Q: The target is a NUDIX domain-containing protein from Streptomyces longwoodensis, or possibly one domain of it: MIIPRRPTHHWIRLVAVDDDERVLLIREDAGEEHPAPAPGWHLPGVRRDPAVSAEAAARALLARLALPATEPPRRLRERTLSSIVAGEVARQEEVFFTVRPHGPGSPGEGVYWYPLRDVRDTAGPPLAPHVADLLRDIRTAPLT

The starting design is a 74-residue minibinder: MRKLTEEQIEFMKKRAEELGLELDYENGKIYDEDGDYVYVAIFDDSKQVVVWSDDDLPEYTVDKILKIAMEALA

Structure prediction before any mutation:
Amino acid sequence: MIIPRRPTHHWIRLVAVDDDERVLLIREDAGEEHPAPAPGWHLPGVRRDPAVSAEAAARALLARLALPATEPPRRLRERTLSSIVAGEVARQEEVFFTVRPHGPGSPGEGVYWYPLRDVRDTAGPPLAPHVADLLRDIRTAPLT
Amino acid sequence: MRKLTEEQIEFMKKRAEELGLELDYENGKIYDEDGDYVYVAIFDDSKQVVVWSDDDLPEYTVDKILKIAMEALA
Repeated sequence: MIIPRRPTHHWIRLVAVDDDERVLLIREDAGEEHPAPAPGWHLPGVRRDPAVSAEAAARALLARLALPATEPPRRLRERTLSSIVAGEVARQEEVFFTVRPHGPGSPGEGVYWYPLRDVRDTAGPPLAPHVADLLRDIRTAPLT
Repeated sequence: MRKLTEEQIEFMKKRAEELGLELDYENGKIYDEDGDYVYVAIFDDSKQVVVWSDDDLPEYTVDKILKIAMEALA
């Protein structure tokens, strides 16, 4: 079986953790740009323009989210994710940046500040396994 | 790996071994011969598979894993 494949996409993702140890998730509708299973709650992200450094893209994303942060995002880790989307292999290479906005995160439509302590139980909205895995890693390896 | 039958799990273990891979079903991981691994999640109800890792595994290895998972779901 030969599965057709899409071009690899490069992403910058932001891990914004507020003063209450909650991480910002945004609601995404099902789309061809997201790994399966979509839709659901995902870390904010932007497709990386190769002409722009990952750090500059992360700063632009932070600015777009209007989060009250005084320190620049710091590089956290990288990840490769592959899935089947509409019968095609979709590969994404992700660079994660972390930031600590001041104060408790603000609620909003399509915005959920997910408590990191809940990642191992069913109290919050269901998370895709690769999102839950990332949040578990963040919980056990504190951000610095 | 959720909602897989014991038969599907045994199929994946056998196919993985044939390709030089090792399935750790309890932890949702597949290891290569060098001890590097990826995570895998399989959704039997939607017939979907997601593979992720912190390392850059070769695309041909990831493709083998995707193929095995899709065969198990067939």

Where do they meet?

A: The site centers on the target strand from Arg77 to Ile84, which pairs with the binder's fourth strand. Around it lie the target's N-terminus through Arg5, loop residues Ala36 and Pro37, Val89 and Arg91, and a helix bearing Pro129, His130 and Asp133. All structures and outcomes here are computed by prediction, with nothing measured in a lab.

Q: What do the binder substitutions Glu59→Lys and Leu66→Phe do? In its second helix, Glu59 forms salt bridges with target Arg5 and Arg91, and Leu66 rests against target Val89.

A: Predicted binding is reduced. Phe66 spreads over target Ser82 to Ile84 as well as Val89, but Lys59 loses the salt bridges. A positive charge beside arginines may be the problem.

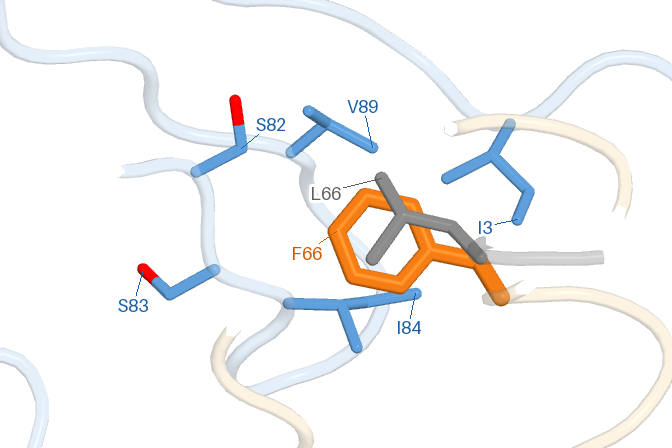
Leu66→Phe near target Ile84 and Val89, with the old side chain gray, the new one orange and target residues blue. Each close-up shows one of several predicted models, with close polar atoms joined by dashes; the text counts only contacts that most of the models share.

Q: What about Phe43→Leu with Val50→Ala? Phe43, in the third strand, lies against target Pro37 and Pro129, and Val50, in the fourth, against Leu81.

A: This pair reduces predicted binding. Leu43 still meets both prolines, while Ala50 only grazes target Leu81. Smaller side chains probably fill this nonpolar patch less well.

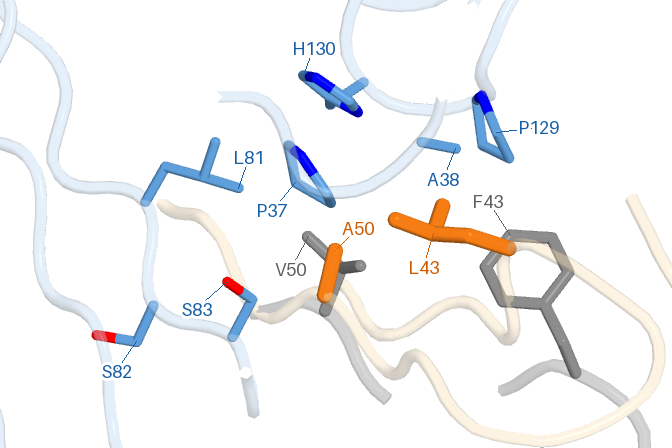
Phe43→Leu and Val50→Ala beside target Pro37, Leu81 and Pro129.

Q: And Ala41→Ile with Val49→Asn? Ala41 sits against target Pro129, and Val49 brushes Ser82 to Ile84.

A: Predicted binding is reduced, and the variant cannot be placed reliably. Isoleucine may crowd the proline, or polar asparagine may suit the strand poorly.

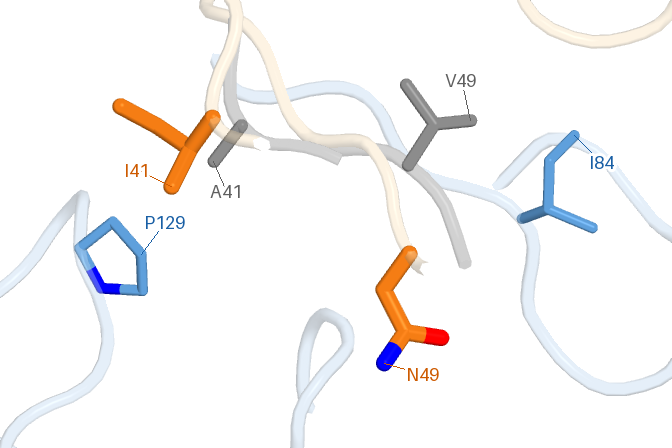
Ala41→Ile and Val49→Asn, laid onto the earlier pose, with target Ile84 and Pro129.

Q: How do Val49→Ile, Trp52→Tyr and Val62→Gln fare? Both valines lightly touch the target strand. Trp52 nestles among target Arg79, Leu81, Pro129 and His130 and hydrogen-bonds to Asp133.

A: They greatly reduce predicted binding, leaving no trustworthy pose. Losing tryptophan is the likeliest cause, since its broad ring and NH group link the target's strand and helix, but it is not changed alone.

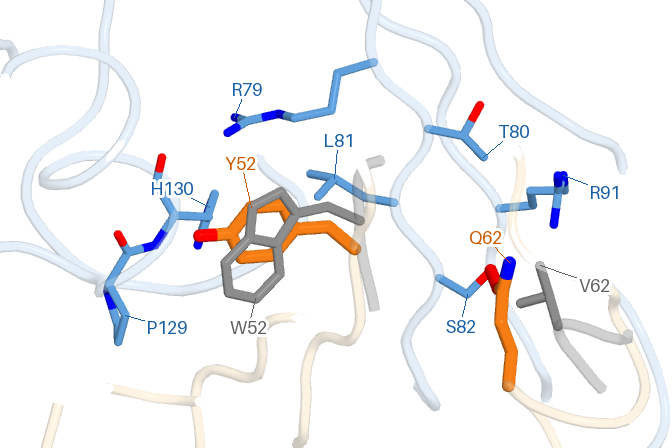
Trp52→Tyr and Val62→Gln among target Arg79, Leu81, Ser82 and Pro129.

Q: Take Phe43→Met and Gln48→Asp. Phe43 covers target Pro37 and Pro129, while Gln48 skims Ala36 and Pro37.

A: Here predicted binding is sharply reduced, and the binder's placement is uncertain. A flexible chain may replace the flat ring poorly, and a charge may be unwelcome beside that nonpolar loop.

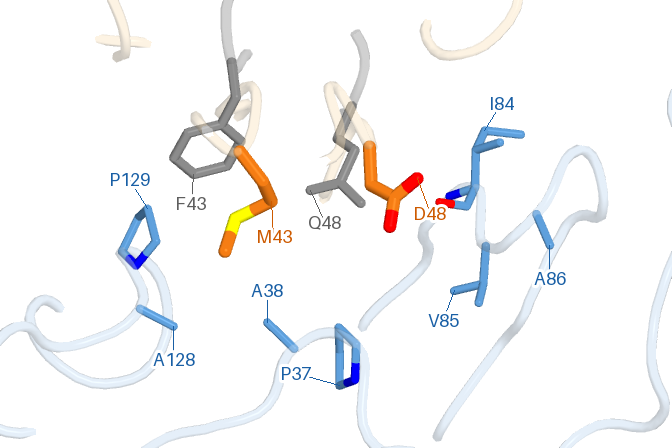
Phe43→Met and Gln48→Asp near target Pro37 and Pro129.

Q: What of Val50→Ile and Tyr60→Asp? Val50 contacts target Leu81; Tyr60, in the second helix, has no lasting target contact.

A: Predicted binding is improved, and this becomes the working design. Ile50 keeps Leu81 and also reaches target Ala36 and Pro37, plausibly filling the space between them. Asp60 makes no stable contact, though it could contribute indirectly.

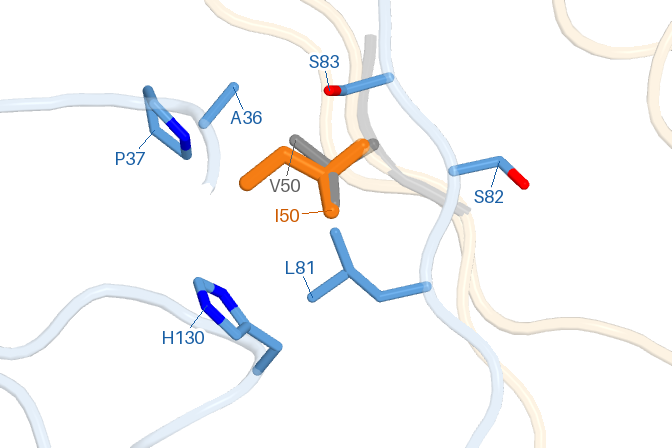
Val50→Ile beside target Ala36, Pro37 and Leu81.

Q: Suppose Ile50→Val comes with Val51→Asn and Glu59→Leu. Ile50 has those new contacts, Val51's backbone bonds to target Ser82, and Glu59 pairs with Arg91.

A: The result is much reduced predicted binding and no dependable pose. Asparagine favors strands less than valine and may loosen the pairing, though the other substitutions could share the blame.

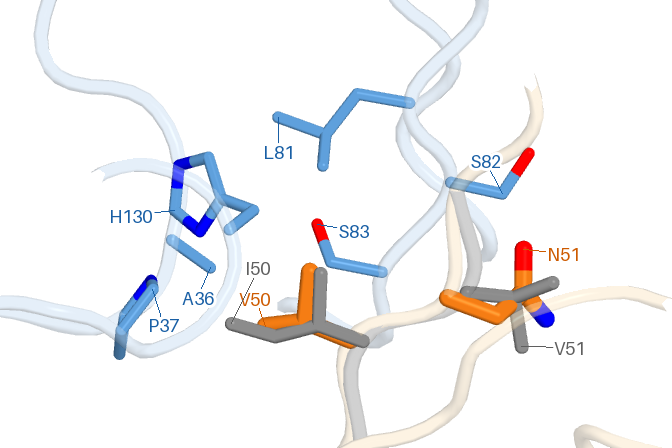
Ile50→Val and Val51→Asn near target Pro37, Leu81 and Ser82.

Q: And Glu59→Ser, Asp63→Ser and Leu66→Phe? The acids pair with target Arg91 and Arg5 respectively, and Leu66 now covers Ser82 to Ile84 and Val89.

A: Predicted binding is reduced by a wide margin. Phe66 touches the same residues as leucine, but neither serine forms a salt bridge. Stripping both acids from beside the arginines probably outweighs a new backbone bond between binder Val49 and target Ile84.

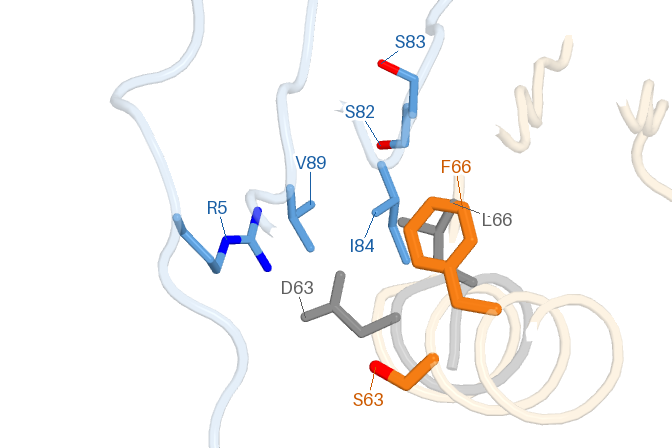
Asp63→Ser and Leu66→Phe with target Arg5, Ile84 and Val89.

Q: What happens with Glu10→Lys and Leu66→Thr? Glu10, in the first helix, has no regular target contact; Leu66 lies on target Ser82 to Ile84 and Val89.

A: Together they strongly reduce predicted binding. Thr66 touches target Ile3 and Ile84, Lys10 stays clear, and binder Asp54 and Glu59 lose salt bridges to Arg77 and Arg91. Added positive charge might disfavor this arginine-rich site.

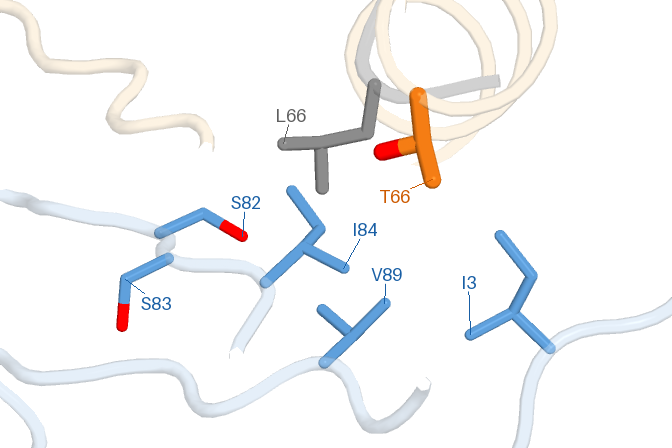
Leu66→Thr near target Ile3, Ile84 and Val89.

Q: And Leu66→Thr, from those same contacts, with Val40→Ile? Val40, in the third strand, does not steadily touch the target.

A: This combination improves predicted binding and becomes the working design. Thr66 meets target Ile3, Ile84, Gly87 and Val89. Binder Val49 gains a backbone bond to Ile84 and Gln48 a hydrogen bond to Ser83, although Glu59 leaves Arg91. Ile40 makes no contact and may act through the binder's fold. Threonine can evidently be accommodated, which casts suspicion on Lys10 in the previous variant.

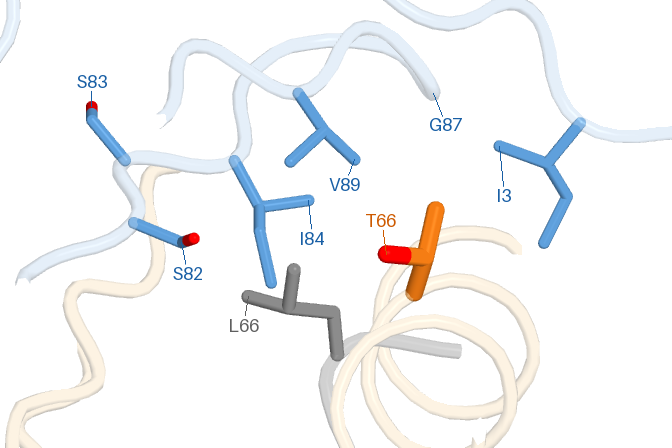
Leu66→Thr among target Ile3, Ile84, Gly87 and Val89.

Q: How about Ser53→Lys with Glu59→Pro? Ser53's backbone bonds to target Thr80, and Glu59 now pairs with Arg5.

A: Predicted binding is heavily reduced. Lys53 keeps the backbone bond, but Pro59 has no lasting contact, and binder Val51 and Val62 stop packing against target Ser82. Lysine's length or charge may disturb the strand edge.

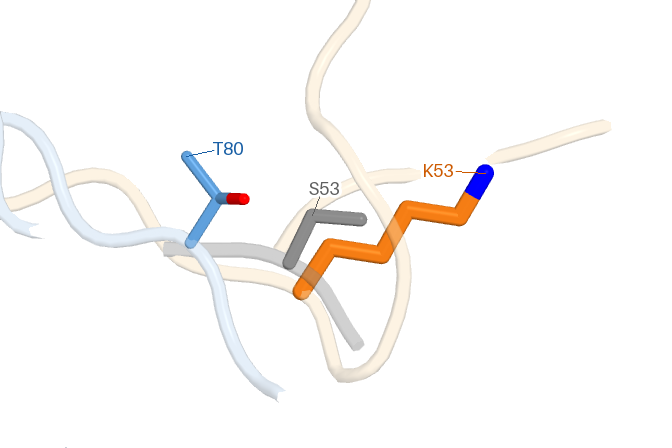
Ser53→Lys opposite target Thr80.

Q: What do Phe43→Tyr and Lys67→Phe give? Phe43 contacts target Pro37 and Pro129; Lys67, in the second helix, has no consistent partner.

A: They give reduced predicted binding. Phe67 finds target Met1 and Ile3, but Tyr43 loses Pro37, and binder Asp54 comes near the like-charged target Asp133. The added hydroxyl may fit badly by the prolines.

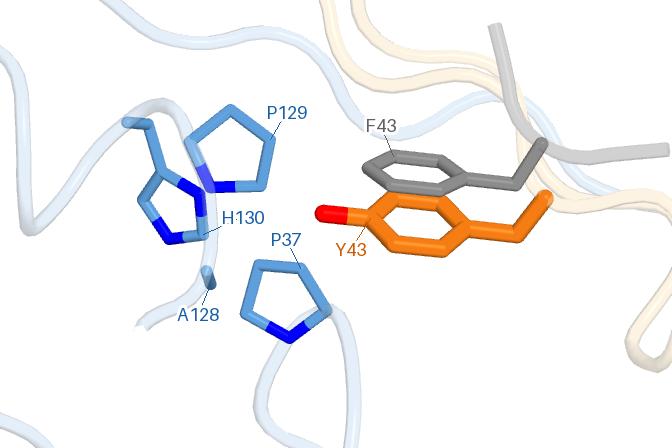
Phe43→Tyr beside target Pro37 and Pro129.

Q: Consider Asp55→Gly, Glu59→Pro and Lys67→Phe. Asp55, in a loop, grazes target Thr80, Glu59 pairs with Arg5, and Lys67 is free of the target.

A: With these, predicted binding is improved, giving a new working design. The pose shifts: Phe67 lies on target Met1, Ile3 and Pro4, Pro59 meets Arg91, and Gly55 still grazes Thr80. Binder Asp60 picks up the Arg5 salt bridge and Val62 reaches Thr80, while the hydrogen bonds from Gln48 and Val49 go. Glycine and proline may reshape the approach to the helix, helping the ring cover the nonpolar N-terminus. Their earlier partners, Lys53 and Tyr43, now look more suspect than Pro59 and Phe67.

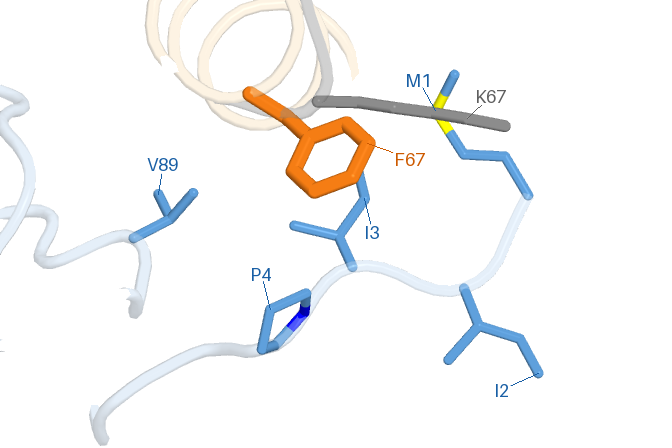
Lys67→Phe near target Met1, Ile3 and Pro4, with the old binder laid onto the new pose.

Q: And Ile42→Val with Ser53→Lys? Ile42, in the third strand, has no steady target contact, and Ser53 pairs with target Thr80.

A: A large reduction in predicted binding follows. Val42 stays clear and the backbone bond survives, but binder Ile50, Pro59 and Val62 lose target His130, Arg91 and Thr80 respectively. Lysine may again be unsettling its neighbors.

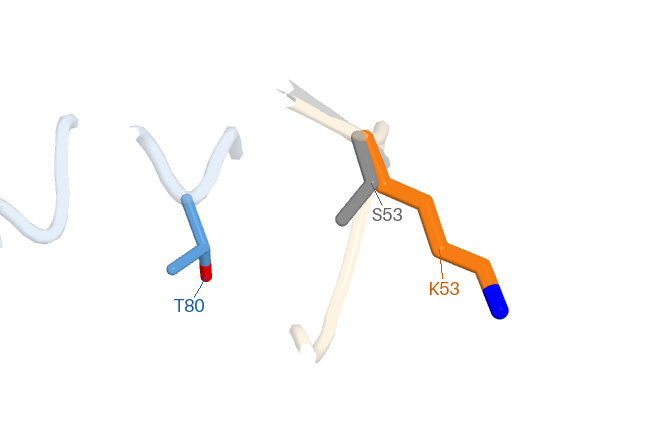
Ser53→Lys next to target Thr80.

Q: What about Gln48→Met, Val62→His and Lys64→Phe? Gln48 touches target Ala36 and Pro37, Val62 touches Thr80 and Arg91, and Lys64 touches Met1 and Ile3.

A: Predicted binding is reduced. His62 gains a hydrogen bond to target Ser82 but loses Arg91, Met48 keeps only Pro37, and Phe64 only Ile3. The bulkier rings may keep the helix from seating closely.

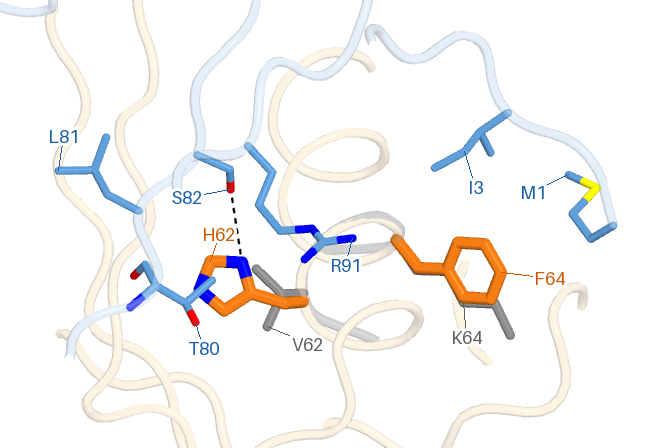
Val62→His and Lys64→Phe with target Ile3, Thr80, Ser82 and Arg91.

Q: How does Glu10→Lys combine with Ser53→Lys? Glu10 sits off the interface, and Ser53 bonds to target Thr80.

A: The pair reduces predicted binding severely. Lys10 makes no contact and Lys53 keeps its bond, but the pose moves, separating binder Asp60 from target Arg5 and Pro59 from Arg91. Repulsion from the arginines would fit every variant carrying either lysine, though neither appears alone.

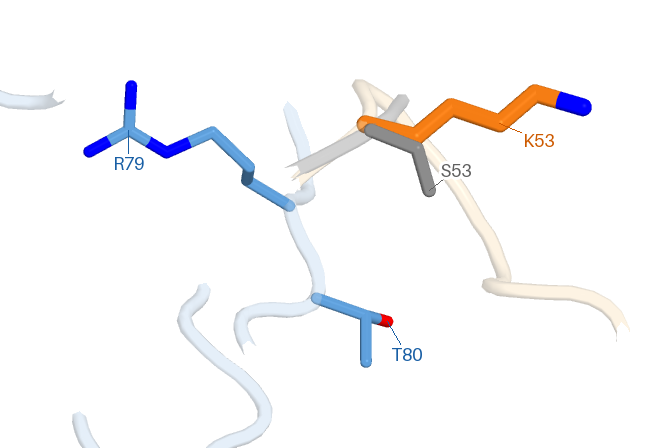
Ser53→Lys near target Arg79 and Thr80.

Q: And Leu19→Ala with Met70→Tyr? Leu19, in the first helix, touches target Met1; Met70, in the second, lies on Ile84 and Gly87.

A: Predicted binding is essentially unchanged, so the working design stays. Ala19 loses its contact, while Tyr70 keeps methionine's partners. These peripheral positions may be tolerant, or the effects may cancel.

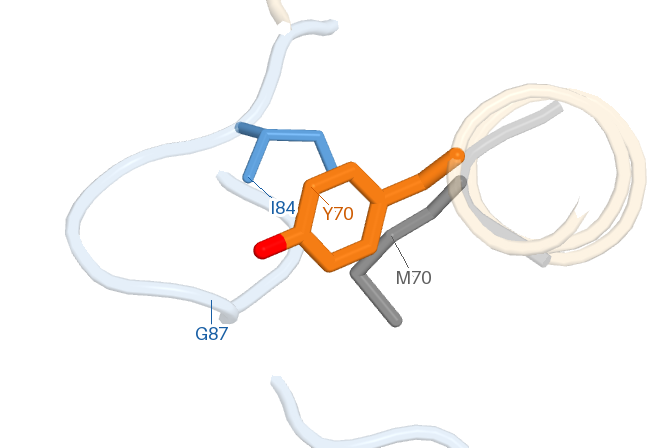
Met70→Tyr against target Ile84 and Gly87.

Q: What comes of Leu19→Phe, Tyr39→Phe and Gly55→Ala? Leu19 contacts target Met1, while Tyr39 barely reaches Asp133 and Gly55 barely reaches Thr80.

A: Predicted binding is greatly reduced. Phe39 still skims Asp133, but Phe19 and Ala55 lose contact. Binder Asp60 and Asp63 loosen their hold on target Arg5, and Val62 leaves Thr80. Perhaps this pose needs glycine's backbone freedom, though the contacts do not single out a cause.

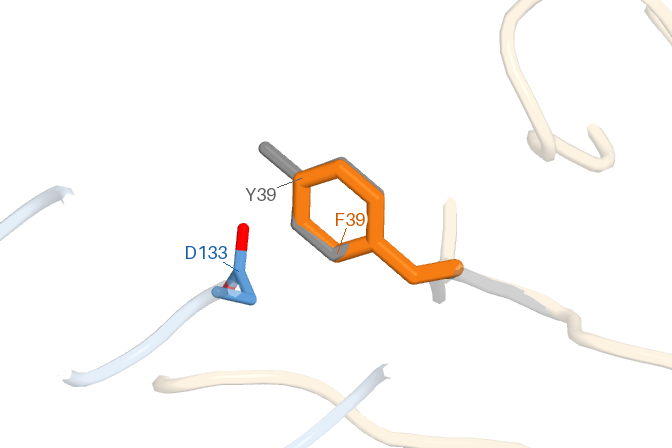
Tyr39→Phe beside target Asp133.

Q: Which design is best overall?

A: The working design carrying Val40→Ile, Val50→Ile, Asp55→Gly, Glu59→Pro, Tyr60→Asp, Leu66→Thr and Lys67→Phe. Its predicted binding is greatly improved over the start, and its interface is modelled with confidence: MRKLTEEQIEFMKKRAEELGLELDYENGKIYDEDGDYVYIAIFDDSKQVIVWSDGDLPPDTVDKITFIAMEALA

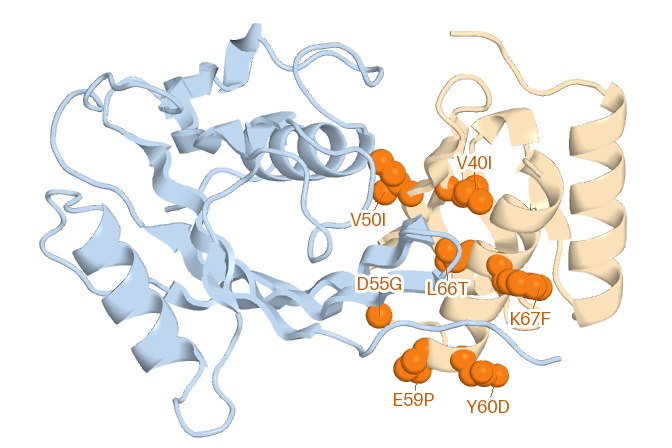
The final complex, with the target pale blue, the binder pale orange and side chains that differ from the start as orange spheres.

Q: What does this target want from a binder?

A: The predictions favor a strand that pairs with target Thr80 and Ser82 through binder Ser53 and Val51, with Trp52 reaching across to Pro129, His130 and Asp133. Nearby they favor nonpolar side chains: small Ala41 and aromatic Phe43 on target Pro129, and Ile50 by Pro37.

They also favor acids facing the target's arginines, with binder Asp54 at Arg77, Asp60 at Arg5, and Asp63 at Arg5 and Arg91. Along the binder's second helix, compact Val62 and Thr66 suit the target strand, and Phe67 covers the nonpolar N-terminus, in a pose that comes with Gly55 and Pro59.

They disfavor lysine at binder positions 10, 53 and 59, asparagine at 49 or 51, replacing Phe43 or Trp52, and removing the acids at 59 and 63 together. Because substitutions always come in groups, each of these preferences remains an inference.